User: The target is an immunoglobulin V-set domain-containing protein from the gilthead seabream, Sparus aurata, and the binder is a nanobody.

Target sequence: LTALIHELFLPLGVGCEELSPDKNEESSLEDSTVTLSYTYSKQADSNDHFFWYQQYPGKPPEFLLYISGLNVTRPAESLKSDTKFSTKLSEEKRGVILQISSAAVTDSVVYYCAVSDFNSHDTENQIR

Starting nanobody: EVQLVESGGGLVQAGGSLRLSCVASGITSELALMAWYRQPPGNERDWVATILFEDTKYADSVKGRFTVSRDNAKNTLYLQMNSLEPEDTATYYCWDHLLRIWGQGTLVTVSS

A model of the two together, with the target as the first chain:
Amino acid sequence: LTALIHELFLPLGVGCEELSPDKNEESSLEDSTVTLSYTYSKQADSNDHFFWYQQYPGKPPEFLLYISGLNVTRPAESLKSDTKFSTKLSEEKRGVILQISSAAVTDSVVYYCAVSDFNSHDTENQIR
Amino acid sequence: EVQLVESGGGLVQAGGSLRLSCVASGITSELALMAWYRQPPGNERDWVATILFEDTKYADSVKGRFTVSRDNAKNTLYLQMNSLEPEDTATYYCWDHLLRIWGQGTLVTVSS
């Protein structure tokens, strides 16, 4: 059995460092673990916030997982106890990874990552 | 089309309270990373508060007086403003960090 999982890059983050998907599409066998990844244009730091989305055809994108440049993660509320999706930073924090466990045909949809910079340690998170 | 619409502004006496709302319409991002800013008359827009999921941060000038909260079922971000002072007079804007969009603003006037 073969499941197809697709990844599309959507440009987000005006004035921020760009994310580039490592592959536009990924194929996998059913019940395997699928890895999707984006390369970040710089080394992620405490100001970087990454958001993974899943989008079924004809539906709006739905938030899946958050990860910060300090490797702090948080799933969407609906997935709080779900182990299907996980995320991590790549080596040297130059990429962001989504893992999809136990791949199924219903996972053959679009995934993308967005980045936003925000300095939560300062009293001023100015719009520039 | 995604829009942010603020409401709840108005004229209030010093020491009073107001609750601002920011309603998101269209495709939304769960309001995961949102902020409030304000622009005093004749001045630049200043940061007020940020919420990332359940974590909140505030500008020093509003700590202890302002509270940001979120109701995802209503796609609404709130700013509870207590112990208002004349220097809090400004147009208040909500900001979605992920979508990089502003609301239209709601005017708060605090009279002495």

What is the site like?

Advisor: The target's strands present an aromatic face, including F51, Y53, F63 and Y66, with R74 alongside. Loops add P60, P61 and a mostly polar stretch from D117 to E124. Numbering is sequential along each chain, not by an antibody scheme.

Every structure and binding outcome here is computed, not measured. Each round is compared with the baseline, the best design so far.

User: Does swapping A59N in the binder's CDR2 impair binding?

Advisor: No, predicted binding is left intact. Neither side chain holds a steady contact with the target, which probably explains the indifference. The starting design remains the baseline.

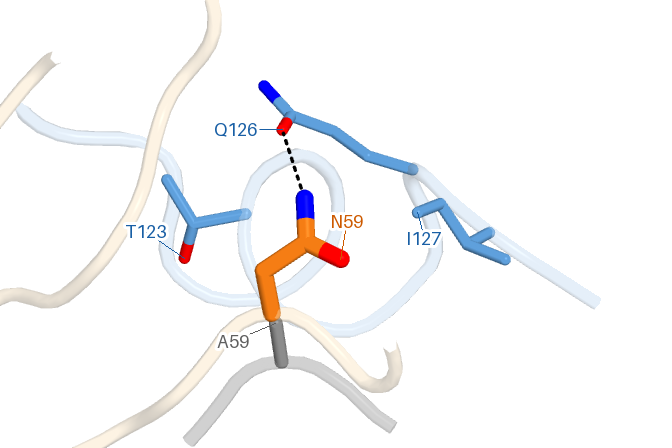
A59N near target T123, Q126 and I127, with the old side chain gray, the new one orange and target residues blue. Each close-up shows one of several predicted models, with close polar atoms joined by dashes; the text counts only contacts that most of the models share.

User: Does F53E, also in CDR2, improve binding?

Advisor: No, it makes predicted binding far worse. The binder's F53 nestles among target F51, F63, Y66 and R74, whereas the glutamate variant has no reliable pose. A charge that might pair with the arginine seems a poor substitute for a ring among aromatics.

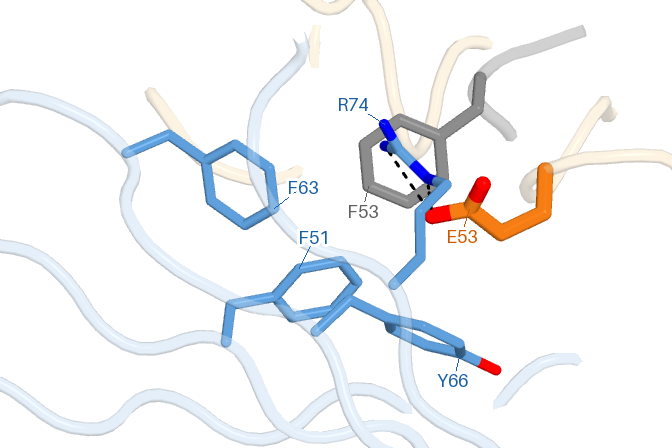
F53E with target F51, F63, Y66 and R74.

User: Would I27P, L52F and H97T together, one in each CDR, mature affinity?

Advisor: No, they erode predicted affinity. In the baseline, I27 rests against target P60, L52 meets target H49, and H97 only grazes the target. The variant cannot be placed with confidence, and no single swap can be blamed.

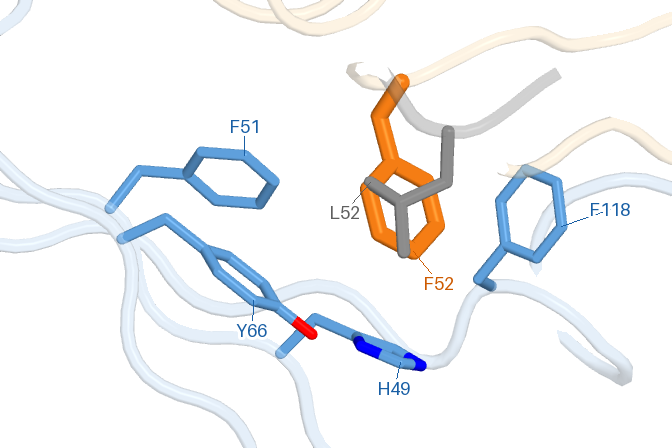
L52F with target H49, F51, Y66 and F118.

User: Does T50S in CDR2 impair binding?

Advisor: No, binding is expected to hold. Serine touches target F118 as threonine does, so the methyl group appears dispensable. The baseline stays.

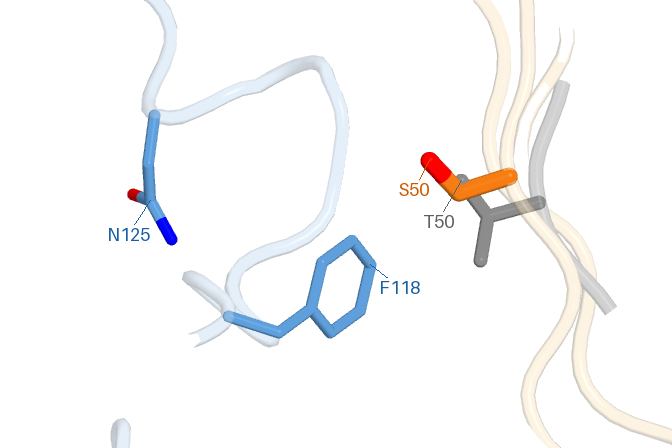
T50S with target F118 and N125.

User: Does S29G in CDR1 improve binding?

Advisor: No, it is roughly neutral in the model and is not kept. Serine only brushes target Y53 and glycine makes no lasting contact, so there seems little to lose in this pose.

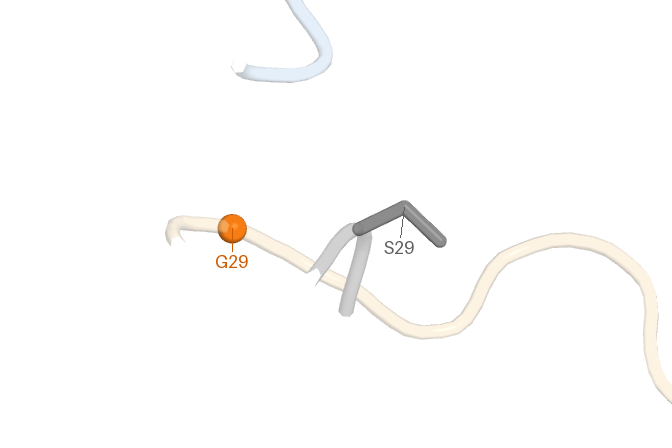
S29G, with the old binder laid onto the new pose and no target residue close enough to draw.

User: Would F53D be an affinity-maturing change?

Advisor: No, computed affinity falls sharply, and the pose becomes uncertain. Like glutamate, aspartate offers no broad nonpolar surface to replace the ring against target F51, F63 and Y66.

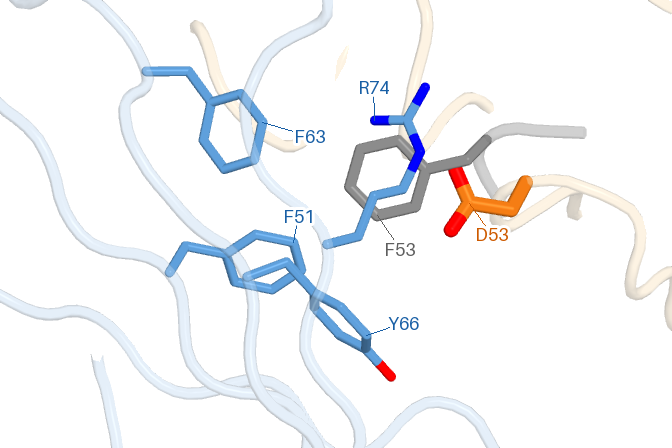
F53D with target F51, F63, Y66 and R74.

User: Does F53T impair binding?

Advisor: Yes, predicted binding is impaired, though less than with the acids. No dependable pose emerges here either. Threonine is uncharged, which suggests that losing the large ring in the target's aromatic cluster is costly in itself.

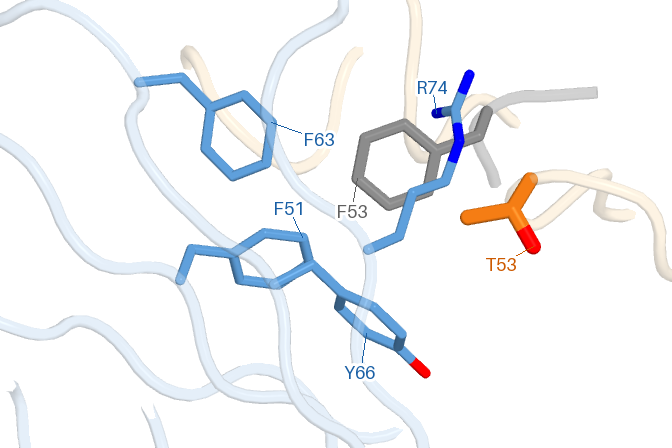
F53T with target F51, F63, Y66 and R74.

User: Does I27L in CDR1 improve binding?

Advisor: No, the prediction is about level, so the baseline stands. Leucine gives up isoleucine's contact with target P60, while binder W47 and K57 pick up target N125 and H121. The P60 contact does not look essential.

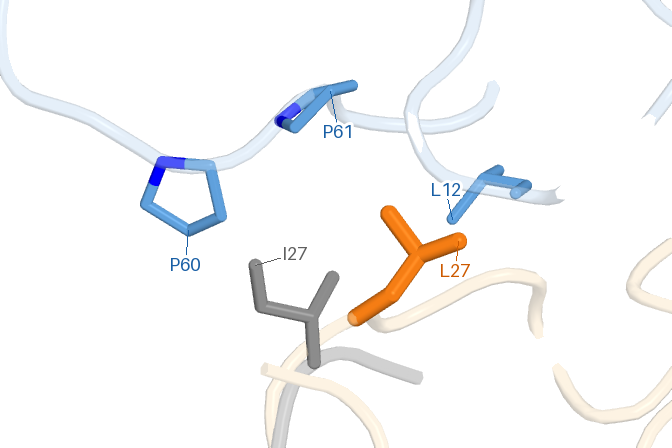
I27L with target L12, P60 and P61.

User: Would L98I in CDR3 mature affinity?

Advisor: Yes, it matures predicted affinity and becomes the baseline. Leucine lies against target F51 and Y53. Isoleucine keeps F51, and binder A32 now reaches that ring too. Branching nearer the backbone may seat the loop better, though the contacts alone do not settle why.

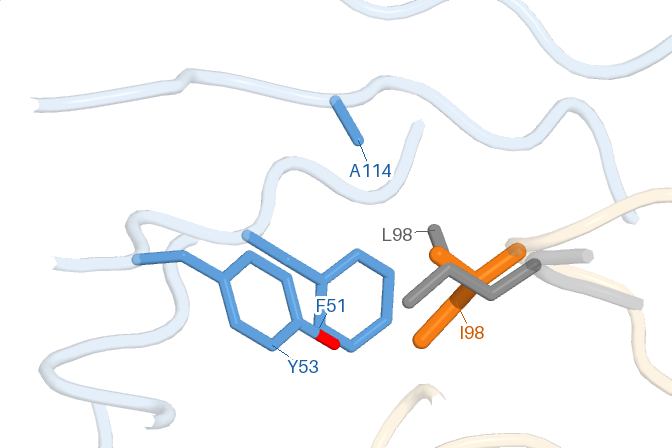
L98I with target F51, Y53 and A114.

User: Do S29M and L33N in CDR1, with R100I in CDR3, impair binding?

Advisor: Yes, modelled binding is much weaker. In the baseline, the S29 backbone hydrogen-bonds to target Y53, L33 sits against target F51 and F118, and R100 touches target P11 and C16. The variant has no trustworthy pose. Putting a polar amide between aromatic rings is one possible cause, but it is not isolated.

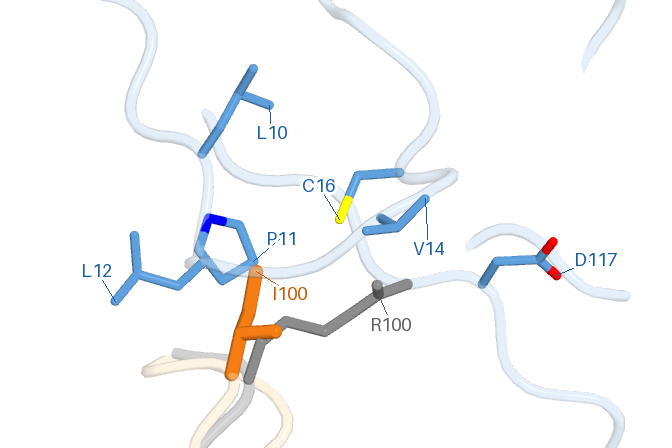
R100I laid onto the earlier design's pose, with target L10, P11, L12, V14, C16 and D117.

User: Do E30R and L33G in CDR1, with L99T in CDR3, improve binding?

Advisor: No, predicted binding is far worse, and the placement is unresolved. Baseline E30 contacts target F63 and hydrogen-bonds to its backbone, L33 meets target F51 and F118, and L99 touches target F9. The charge reversal, the loss of the leucines, or both could be responsible.

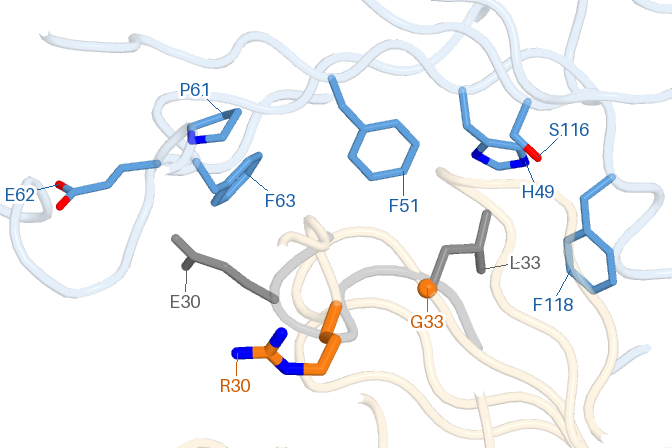
E30R and L33G laid onto the earlier design's pose, with target H49, F51, P61, E62, F63, S116 and F118.

User: Would A32F in CDR1 count as affinity-maturing?

Advisor: Yes, computed affinity rises, and A32F joins L98I in the baseline. Alanine touches target F51, while phenylalanine reaches target F63. Binder R100 also gains a hydrogen bond to the backbone of target V115. More nonpolar surface plausibly suits this aromatic face.

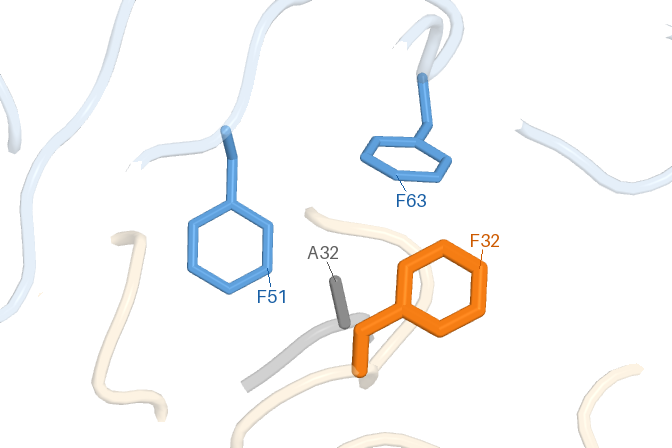
A32F with target F51 and F63.

User: Does F53Q impair binding?

Advisor: Yes, severely, in the prediction. The ring's contacts with target F51, F63, Y66 and R74 give way to an uncertain pose. Glutamine is long and neutral, so neither reach nor lack of charge appears sufficient here.

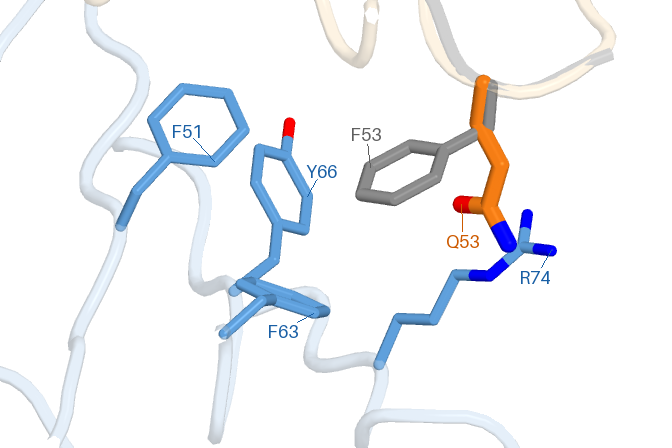
F53Q laid onto the earlier design's pose, with target F51, F63, Y66 and R74.

User: Does F32P in CDR1, with H97K and R100K in CDR3, improve binding?

Advisor: Yes, predicted binding improves greatly, and all three swaps enter the baseline. Proline touches both target F51 and F63, where phenylalanine meets only F63. H97 lies against target F118 and Q126, whereas K97 forms a salt bridge with target D117 and hydrogen-bonds to the backbone of D117 and S120. K100 drops arginine's contacts with target P11 and V115.

The pose also shifts, bringing binder T28 into hydrogen bonds with target E62. Lysine's charge suits the acidic loop, and proline may stiffen CDR1, but the credit belongs to the set.

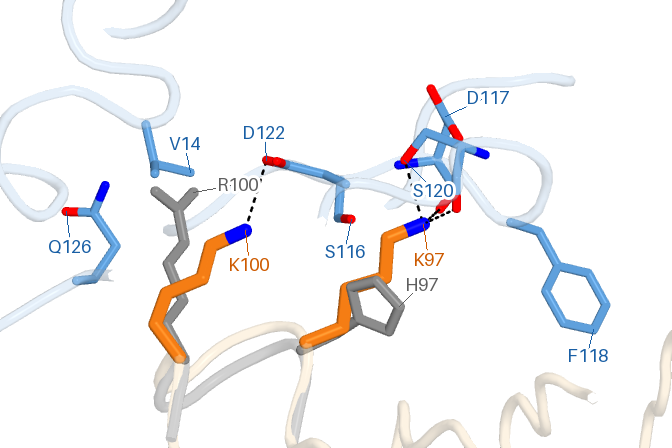
R100K and H97K, with the old binder laid onto the new pose, beside target V14, S116, D117, F118, S120, D122 and Q126.

User: Would L33Y in CDR1 mature affinity?

Advisor: No, it erodes modelled affinity. Tyrosine keeps leucine's contact with target F51, adds S116 and F118, and hydrogen-bonds to the backbone of D117 and F118. However, binder K97 loses its own bond to that D117 backbone, and binder N72 loses one to target E77. The larger ring may compete with the lysine, so added contacts need not help.

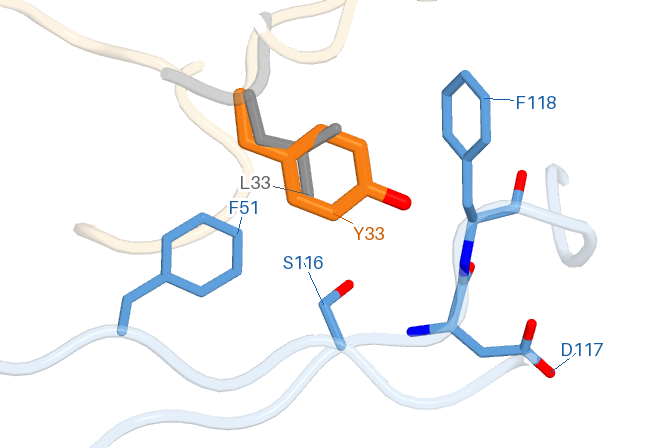
L33Y with target F51, S116, D117 and F118.

User: Does L99N in CDR3 impair binding?

Advisor: Yes, binding is predicted to weaken. Leucine fits against target Y53 and P61, while asparagine only skims Y53 and Y112. Binder T28 and S29 also lose hydrogen bonds to target E62, suggesting that the leucine's nonpolar contact helps hold CDR1 in place.

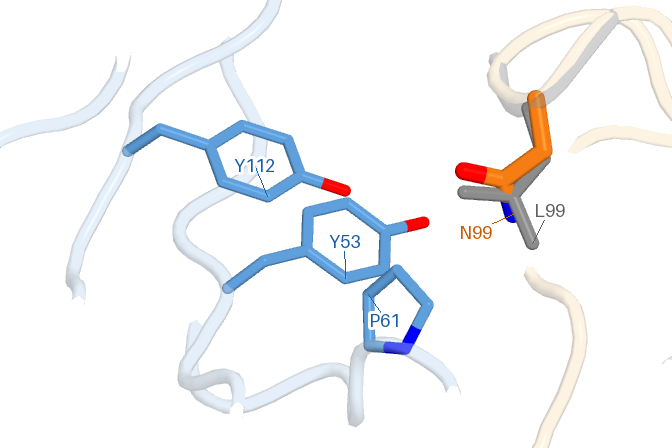
L99N with target Y53, P61 and Y112.

User: Do L33N, K97E and I98L together improve binding?

Advisor: No, they make computed binding far worse. N33 trades contact with target F51 for a hydrogen bond to target S116. E97 loses lysine's salt bridge and backbone bonds, and L98 still meets target F51 and Y53. CDR1 also loses hydrogen bonds to target E62. An acid near target D117 is a likely liability, though the swaps cannot be separated.

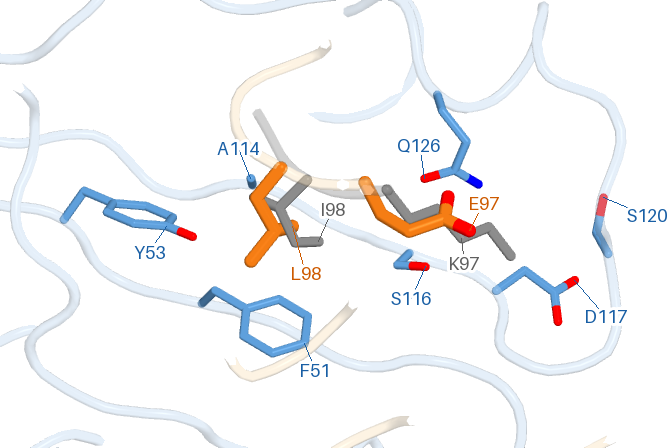
I98L and K97E with target F51, Y53, A114, S116, D117, S120 and Q126.

User: Would I27M, D55Y and I98M, one in each CDR, be affinity-maturing?

Advisor: No, expected affinity drops. Binder position 27 stays marginal, and Y55 touches target F118 as aspartate does. M98 keeps target F51 but exchanges Y53 for A114 and S116, and binder L99 loses Y53 too. Leaving that tyrosine less covered may matter, but no swap is isolated.

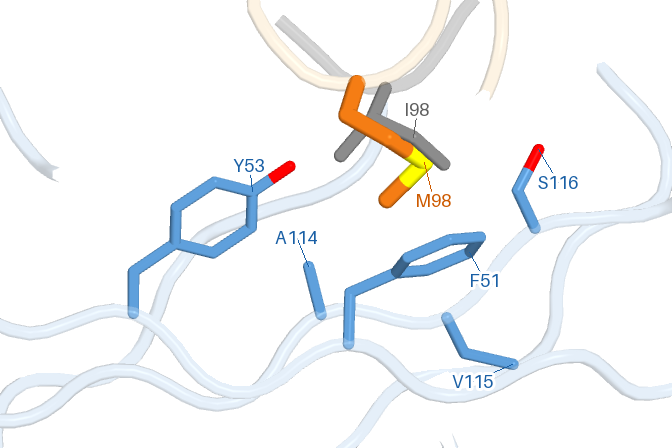
I98M with target F51, Y53, A114, V115 and S116.

User: Does I27V impair binding?

Advisor: No, predicted binding is essentially unchanged, and the baseline stays. Isoleucine and valine both only graze the target around P61 and E62, consistent with a peripheral position.

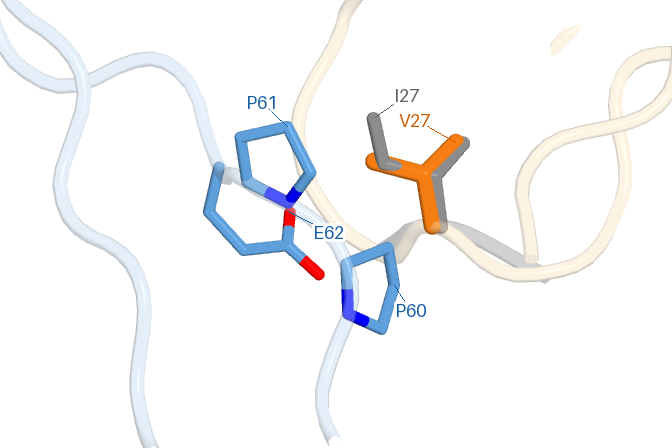
I27V with target P60, P61 and E62.

User: Which design comes out best?

Advisor: The round 14 design, which carries A32P, H97K, L98I and R100K relative to the start. Its predicted binding is far better, and its modelled interface is confident.

Final nanobody: EVQLVESGGGLVQAGGSLRLSCVASGITSELPLMAWYRQPPGNERDWVATILFEDTKYADSVKGRFTVSRDNAKNTLYLQMNSLEPEDTATYYCWDKILKIWGQGTLVTVSS

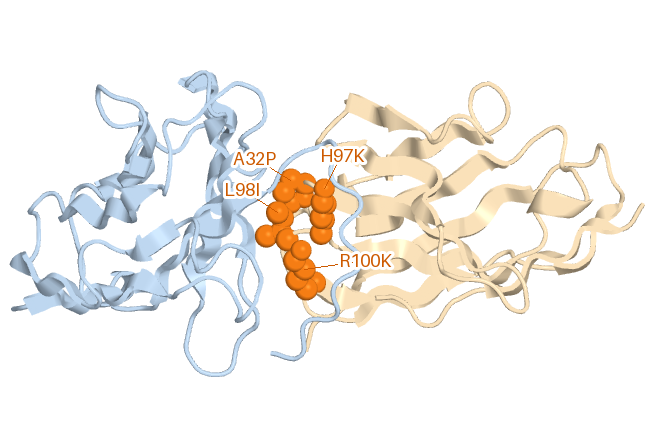
The whole final complex, with the target pale blue, the binder pale orange and side chains that differ from the start as orange spheres.

User: What does this target want from a binder?

Advisor: The predictions favor nonpolar cover for its aromatic face. The clearest case is binder F53, against target F63, Y66 and R74. Binder I98 and L99 cover target Y53, while P32, L33 and I98 surround target F51.

Around that core, the favored design pairs binder K97 with target D117 and binder E54 with target R74, and hydrogen-bonds T28 and S29 to target E62, though none of these pairings is tested alone. Binder positions 27, 50 and 59 tolerate the modest single swaps tried.

The predictions argue against polar or acidic residues at binder position 53, asparagine at 99 and a bulky tyrosine at 33. Less certainly, since the evidence comes from combined swaps, they also disfavor asparagine or glycine at 33 and an acid at 97.